The surface our binder covers belongs to an Rrf2 family transcriptional regulator from Planctomycetota. It runs across two neighbouring helices, where charged and polar side chains surround a small patch of leucines, and continues onto a pair of strands joined by an arginine-bearing loop. The binder is a 92-residue helical miniprotein. Every structure here is generated by a model, and every effect on binding is predicted from those structures rather than measured.

Here is the target: MEAKKMKISRSTGYALVAVGYIAQYYKEGAVLASRISKQYNIPLEYLLKILQQLVRANVLRSKRGPRGGFFLARPAENITLLEIIEAVDGPLFSHLQLAEQTNNEPFSLKMEKVCRQATEKVRDIFNAAKLGDTLAD

And here is the starting binder: MSEYEQELVELIKYFWYEGLNGEDIDEKRRELLELFKELLGLDDERELRKAYEMFLHFAEDMAEENPDKDDLSEEEFEDAAEEFLEKYEENQ

Structure prediction before any mutation:
């Protein structure tokens, strides 16, 4: 498996957009995936896989049947962008095992610490970003 | 109505009652793709995926156009199958 770069994948981009749309319109009933698909030109089958991941992550809930669709599982102020990102892509960074490769050389421990600090800062930013704050004015 | 067209009707019923969130969706996808090979004369995967994409949109359009209904009649489901086939042919 190729090492993951620090970037938001296309799937994560679609997830963020889809959740944002749902948060805006679900008060009118559950949101159909096809409406999101048409609005943002996302292939419907691909979008459904993403929405299912978001349901499994407790960001969305789904309802079956002709009056079904998707809605937020929790209030928008209690949903973070980190949760949405991790539901689709998992952790943005792979854990580096530099110390194992070098049998705990001091330089590799220091480099690992820097990498962990960078990862923590990125996660802190996304965890502080609430979905509800993005919907405000 | 042909055996394949009757199969399409049964699949439209499935998606009506279960929507796109049904537990058997993967199985129904496979059934529908196999049906499209026979009913639409397709054997190219790209074309089959396009037909499936159209079908999914069609199924949710039916739900959106009938927000007050829990059930449709057999005739209404048969009409829906004919409508899907017409829309598919118009997009070729």
């Amino acid at each position: 498996m190729e090492a993951k770069k620090m970037k938001i994948s296309r799937s994560t981009g679609y997830a963020l957009v889809a959740v944002g749309y749902i948060a805006q319109y679900y008060k009118e009933g559950a949101v159909l995936a096809s409406r999101i698909s048409k609005q943002y030109n996302i292939p419907l089958e691909y979008l459904l896989k993403i929405l299912q991941q978001l349901v499994r992550a407790n960001v969305l809930r789904s309802k079956r049947g002709p009056r079904g669709g998707f809605f937020l599982a929790r209030p928008a102020e209690n949903i973070t962008l980190l949760e949405i990102i991790e539901a689709v892509d998992g952790p943005l960074f792979s854990h580096l095992q530099l110390a194992e490769q070098t049998n705990n050389e001091p330089f590799s421990l220091k480099m690992e610490k820097v990498c962990r600090q960078a990862t923590e800062k990125v996660r802190d930013i996304f965890n502080a970003a609430k979905l509800g704050d993005t919907l405000a004015d | 109505m042909s055996e394949y067209e009757q199969e399409l009707v049964e699949l439209i019923k499935y998606f009506w009652y279960e929507g796109l969130n049904g537990e058997d969706i993967d199985e129904k996808r496979r059934e529908l793709l196999e049906l499209f090979k026979e009913l639409l004369g397709l054997d190219d995967e790209r074309e089959l995926r396009k037909a499936y994409e159209m079908f999914l949109h069609f199924a949710e359009d039916m739900a959106e156009e009938n927000p007050d209904k829990d059930d449709l009649s057999e005739e209404e489901f048969e009409d829906a199958a004919e409508e899907f086939l017409e829309k598919y042919e118009e997009n070729q």

The binder's third helix lies against the target's helices, around S34, L44 and E45, while the end of its first helix and the loop after it meet the target's strands and loop, from S62 to F70. Each step mutates the binder and compares the result with the parent sequence, meaning the best design so far.

We begin with E60F. This glutamate, in the third helix, rests against the target's L32 and S34, and hydrogen-bonds to S34 and to the backbone of A33 and S34. The change seems to hurt predicted binding, and the model cannot place the variant with confidence. Phenylalanine cannot make those hydrogen bonds, which may be the trouble. We keep the glutamate.

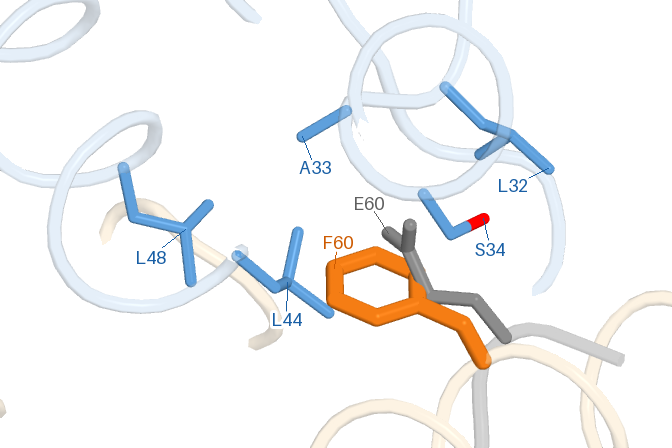
E60F near target L32, A33 and S34, with the old side chain gray, the new one orange and the target's residues blue. Dashes in these pictures mark polar contacts in a single prediction; the text counts only contacts that most of the models share.

Now N21S, in the loop after the first helix. The asparagine sits against the target's S62 and F70 and hydrogen-bonds to the backbone of K63. With N21S, predicted affinity falls. No dependable arrangement of the complex emerges; perhaps serine is too small to fill the space beside F70.

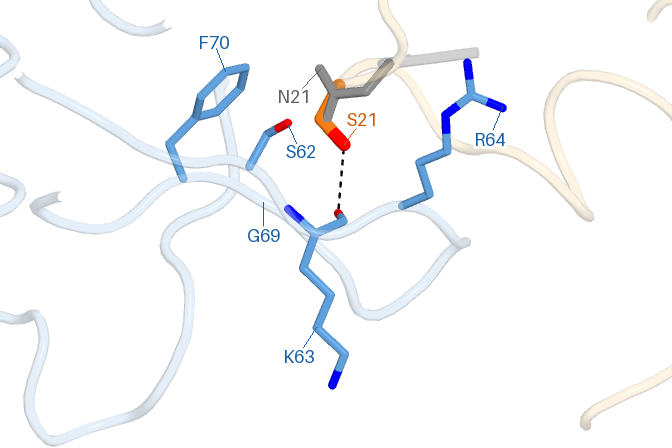
N21S with target S62, K63, R64, G69 and F70.

In the same loop we try E23D, at a glutamate that forms a salt bridge with the target's R64. If E23D is applied, binding is expected to go down sharply, and the binder's placement becomes uncertain. Aspartate keeps the charge but is one carbon shorter, so reach might matter, though that hardly explains so large a loss.

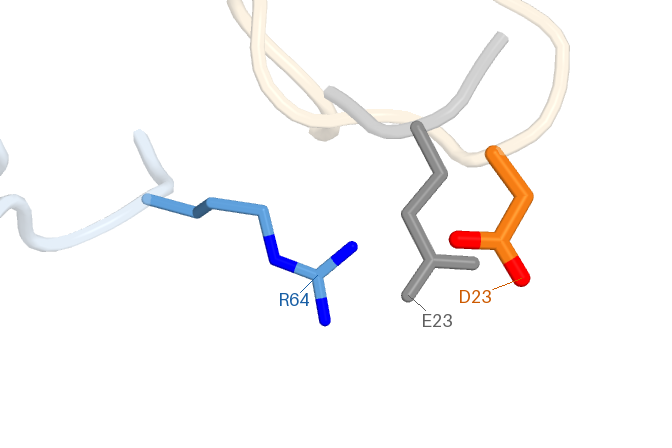
E23D laid onto the earlier design's pose, with target R64.

The next step is Y52W, where a tyrosine in the third helix leans on the target's E45. As long as Y52W is included, the binder is predicted to underperform the parent sequence. We get no reliable complex to inspect, but the larger ring may fit poorly there.

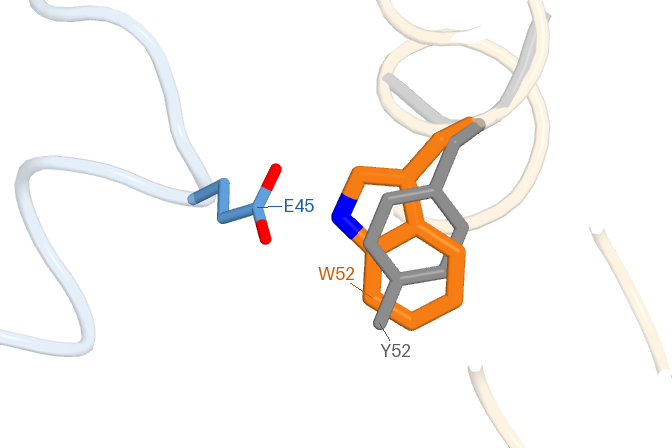
Y52W laid onto the earlier design's pose, with target E45.

That brings us to L32T. This is the binder's own L32, in its second helix, and it has no lasting contact with the target. The change seems to help predicted binding. Threonine makes no steady contact either, and the binder's L56 stops touching target E45. The contacts don't explain the gain, which might come from how the binder's helices settle together. L32T joins the parent sequence.

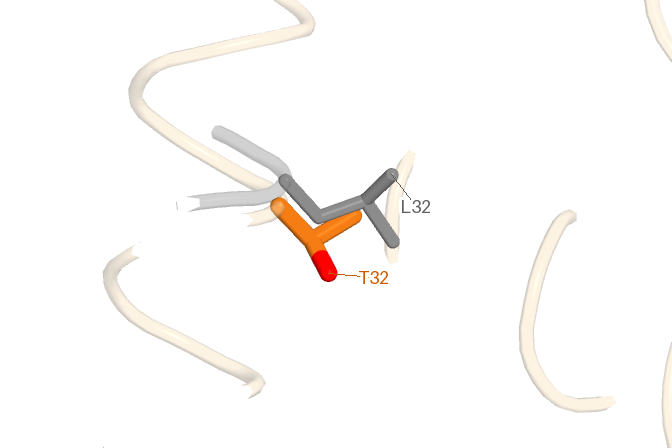
L32T, with no target residue close enough to be drawn.

Also in the second helix is R29Y. The arginine lies against the target's E45 and forms a salt bridge with it. With R29Y, modelled affinity falls. Tyrosine still touches E45, and the binder's R49 takes up a salt bridge there, but binder E23 loses target R64 and binder E60 loses its bond to the A33 backbone. The acid seems best served by a positive charge at position 29, so the arginine stays.

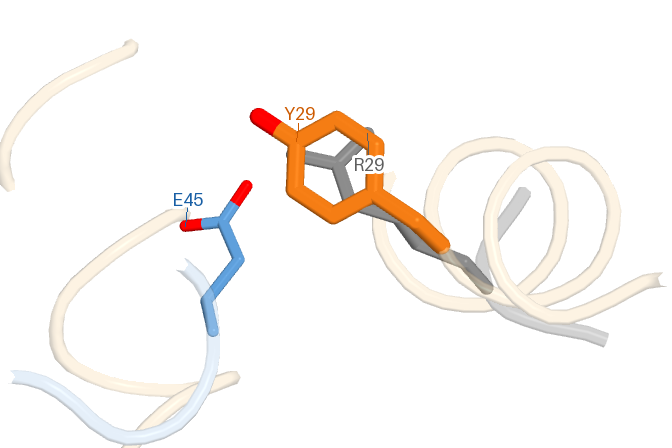
R29Y beside target E45.

Over in the first helix we have Y17E, at a tyrosine that only grazes the target's G65. If Y17E is applied, predicted binding stays about flat. Glutamate brushes G65 and P66, while the binder's N21 slips off target S62. This side chain probably contributes little to the interface, and we retain tyrosine.

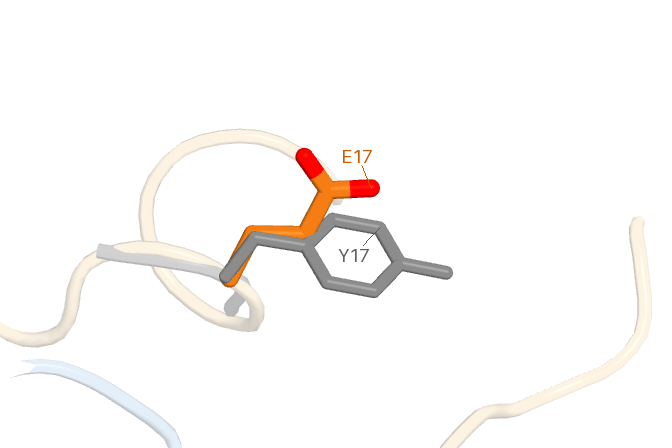
Y17E, with no target residue near enough to show.

We return to the glutamate bonded to the target's A33 and S34, this time with E60I. With it included, the binder is predicted to fall far behind the parent sequence. Isoleucine touches target S34 and L44 but makes no hydrogen bonds. The binder's N21 and G22 gain backbone bonds, yet its W16 leaves target P66 and its H57 loses its close fit against S34 and K38. As with phenylalanine, a nonpolar group seems a poor partner for exposed backbone.

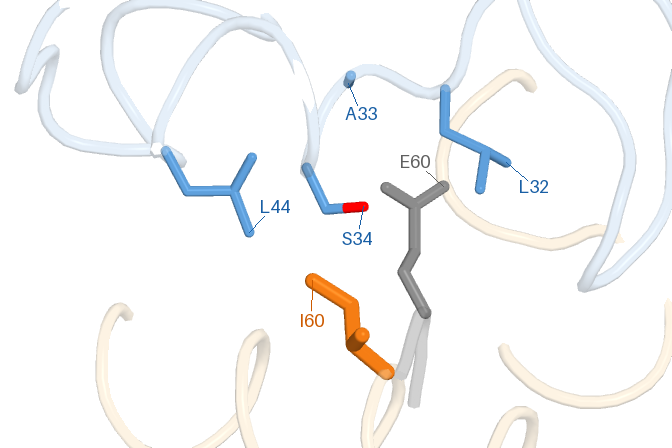
E60I with target L32, A33, S34 and L44.

At that same glutamate, with the same partners, we try E60Q. The change seems to improve predicted binding. Glutamine keeps the contacts with target L32 and S34 and the backbone hydrogen bonds, losing only the other bond to S34. So the site appears to need a polar group of this length, and a neutral amide may be cheaper than a carboxylate to take out of water. We carry E60Q forward alongside L32T.

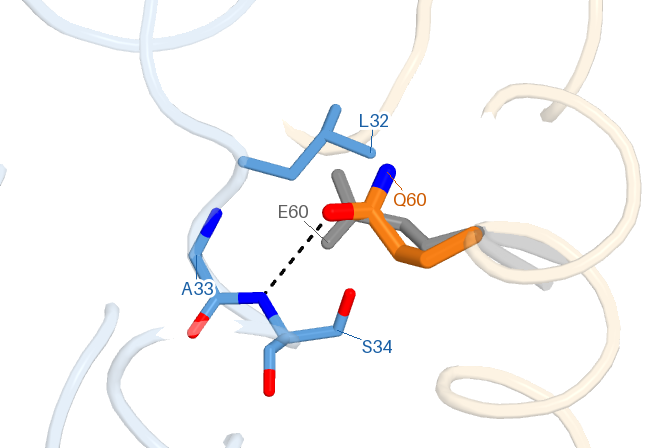
E60Q with target L32, A33 and S34.

Now N21V, replacing the asparagine that touches target S62 and F70 and bonds to the K63 backbone. With N21V, computed affinity rises. Valine gives up that bond but nestles among S62, R64, G69 and F70, and the binder's K69 gains a backbone hydrogen bond with target R67. Set beside serine, this suggests that filling the hollow matters more than being polar. The parent sequence becomes L32T+E60Q+N21V.

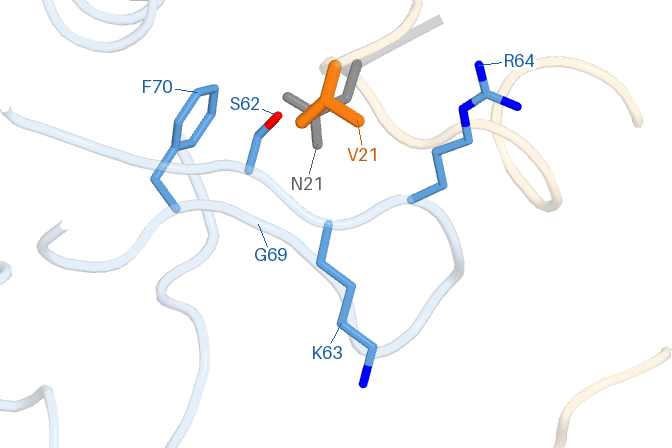
N21V among target S62, R64, G69 and F70.

Back in the third helix comes L56V, where leucine presses against the target's L44. If L56V is applied, binding is expected to drop steeply. The model finds no convincing way to dock the variant. Valine is hydrophobic too, but it is shorter and less comfortable in a helix, and it may fail to cover L44.

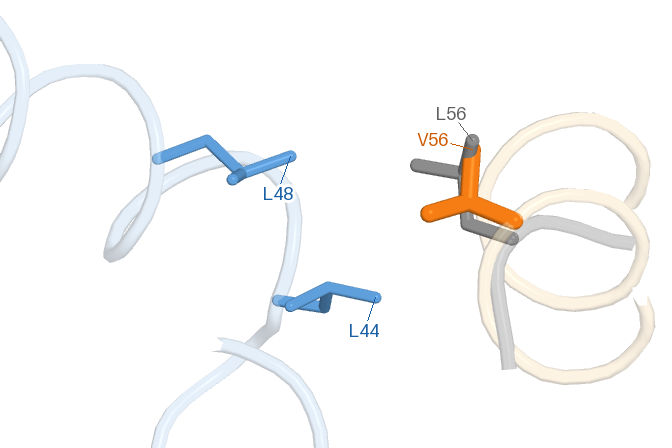
L56V near target L44 and L48.

Next door is H57Y. The histidine contacts the target's S34, K38 and L44 and hydrogen-bonds to S37. With H57Y included, the binder should track the parent sequence closely in predicted affinity. Tyrosine keeps all of this and fits more closely against S37, while the binder's E53 loses touch with target P43. Either polar ring apparently does the job, and histidine stays.

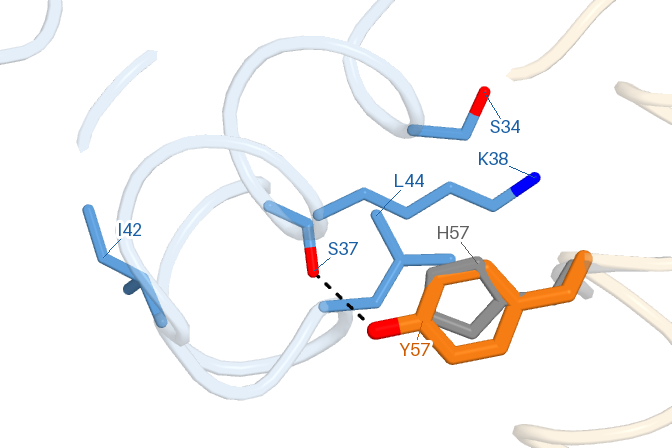
H57Y with target S34, S37, K38 and L44.

Then I25L, in the second helix, at an isoleucine that just skims the target's L48 and Q52. The change seems to do almost nothing to predicted binding. Leucine skims the same residues, as we might expect from an isomer at the rim, and is not adopted.

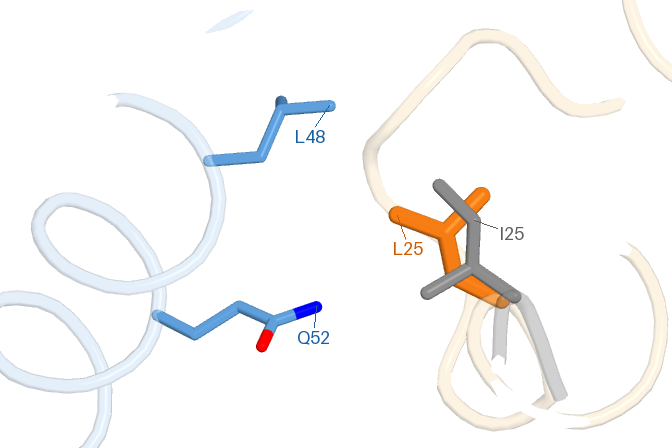
I25L near target L48 and Q52.

Our next step is V21L, at the valine seated among target S62, R64, G69 and F70. With V21L, predicted affinity falls. Leucine gains K63 but loses G69. The binder's Y17 loses a backbone bond with target G65, and its E53 loses the bond to target E45's backbone and ends up near that like charge. The extra bulk probably nudges the binder out of register, so we stay with valine.

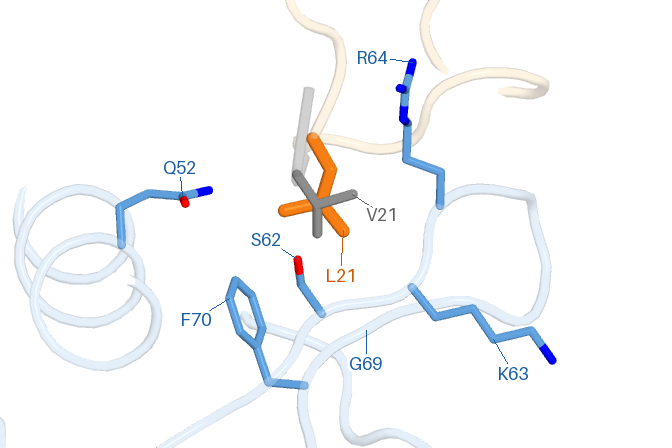
V21L with target S62, K63, R64, G69 and F70.

We revisit the arginine paired with the target's E45, using R29V. If it is applied, computed binding goes down a long way. Valine hardly reaches E45. New salt bridges, from binder R49 to target E45 and from binder D26 to target K49, do not make up for it. Tyrosine lost the charge; valine loses the close contact as well, which may be why it fares worse.

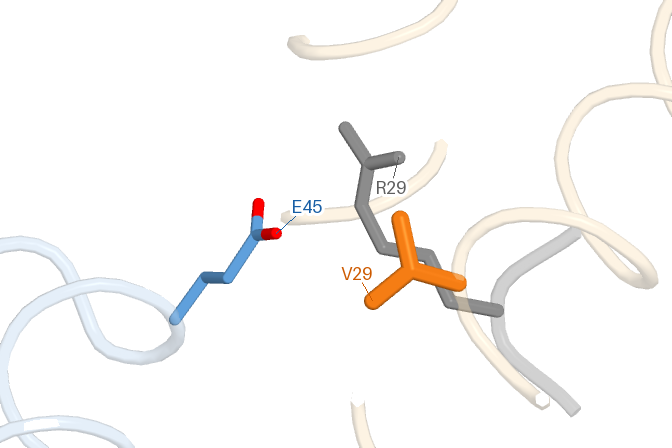
R29V beside target E45.

In the loop after the third helix we try K69P. The lysine takes part in a backbone hydrogen bond with the target's R67. With K69P included, the binder is predicted to trail the parent sequence badly. Proline only brushes target P66, and both that bond and the salt bridge from binder D70 to R67 disappear. Proline stiffens the backbone and has no amide hydrogen, so it likely distorts this loop.

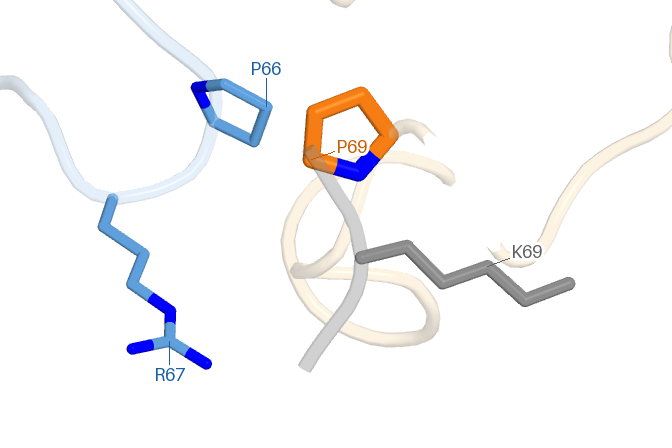
K69P near target P66 and R67.

Now A63S, where an alanine in the third helix touches the target's P66. The change seems to leave predicted binding about level. Serine keeps the contact and adds a hydrogen bond to the P66 backbone, which perhaps only replaces a bond to water. Alanine remains.

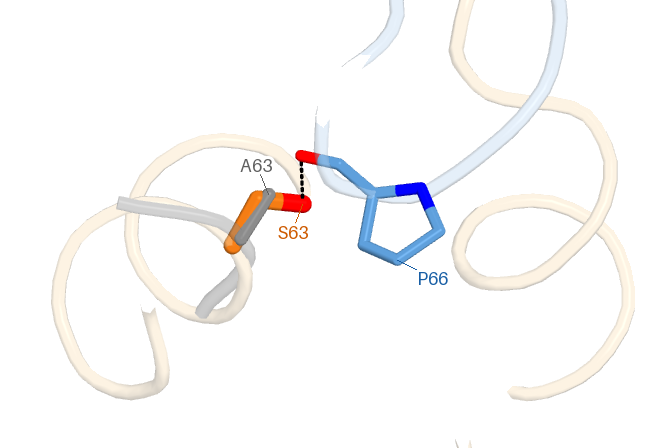
A63S beside target P66.

We come back to the leucine against target L44 with L56E. Here the modelled affinity falls steeply, and no trustworthy complex results. Glutamate would put a charge against a hydrophobic side chain, close to the target's acidic E45. Taken with valine, this suggests the position needs both length and hydrophobic character.

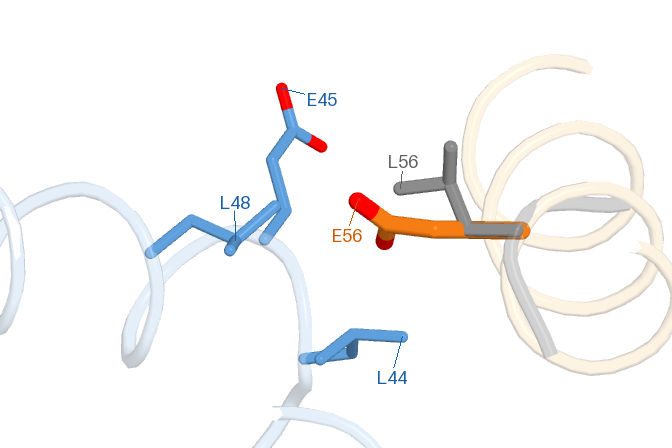
L56E laid onto the earlier design's pose, with target L44, E45 and L48.

And we try D68E, at a loop aspartate in only glancing contact with the target's R67. If D68E is applied, predicted binding stays roughly flat. The longer acid engages R67 no more closely, so length seems to matter little here, and the parent sequence is unchanged.

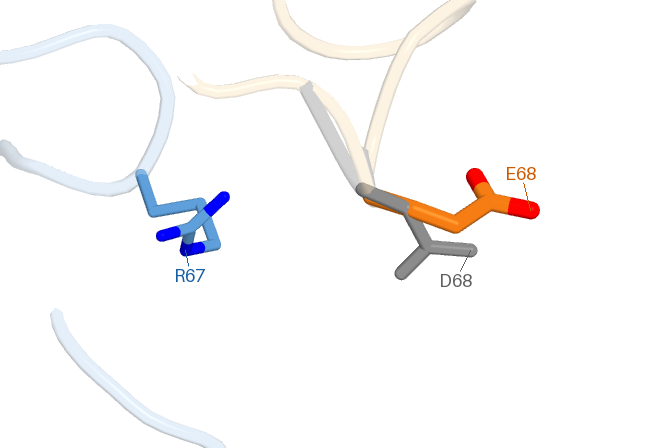
D68E near target R67.

The best design overall is therefore L32T+E60Q+N21V, predicted to bind far better than the starting binder, with a confidently modelled interface.

Here is its sequence: MSEYEQELVELIKYFWYEGLVGEDIDEKRRETLELFKELLGLDDERELRKAYEMFLHFAQDMAEENPDKDDLSEEEFEDAAEEFLEKYEENQ

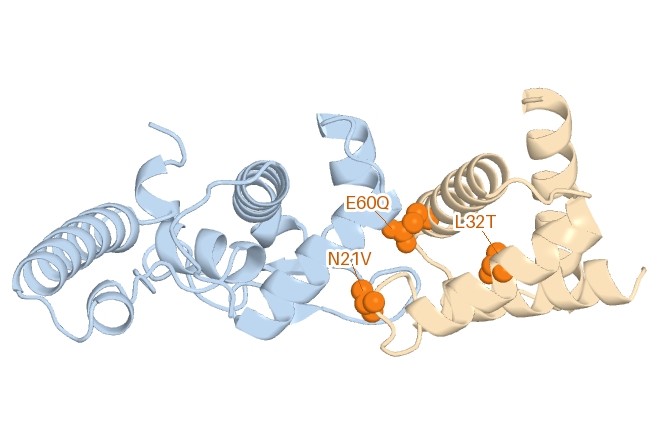
The final complex, with the target pale blue, the binder pale orange and the side chains that differ from the start as orange spheres.

So what does this target want from a binder? On its helices, the predictions favor leucine at binder position 56 to cover L44, arginine at 29 to pair with E45, and tyrosine over tryptophan at 52. They favor glutamine at 60 to bond with the backbone around S34, and accept histidine or tyrosine at 57. On its strands and loop, they favor a compact hydrophobic residue at 21, where valine does better than serine, asparagine or leucine, and a binder loop at 69 and 70 that can hold R67.

Around those positions, the modelled interface also rests on the binder's W16 against target P66, L20 against L44 and L48, E53 against the backbone of L44 and E45, and salt bridges from E18, D61 and E64 to target R64, K38 and R35, though none of these was varied. Threonine at 32 and glutamate at 23 are preferred too, although neither has a steady contact in the final model. The substitutions tried at 17, 25, 63 and 68 make little difference. What the predictions warn against is a nonpolar side chain at 60, a shorter or charged one at 56, the loss of the positive charge at 29, and proline at 69.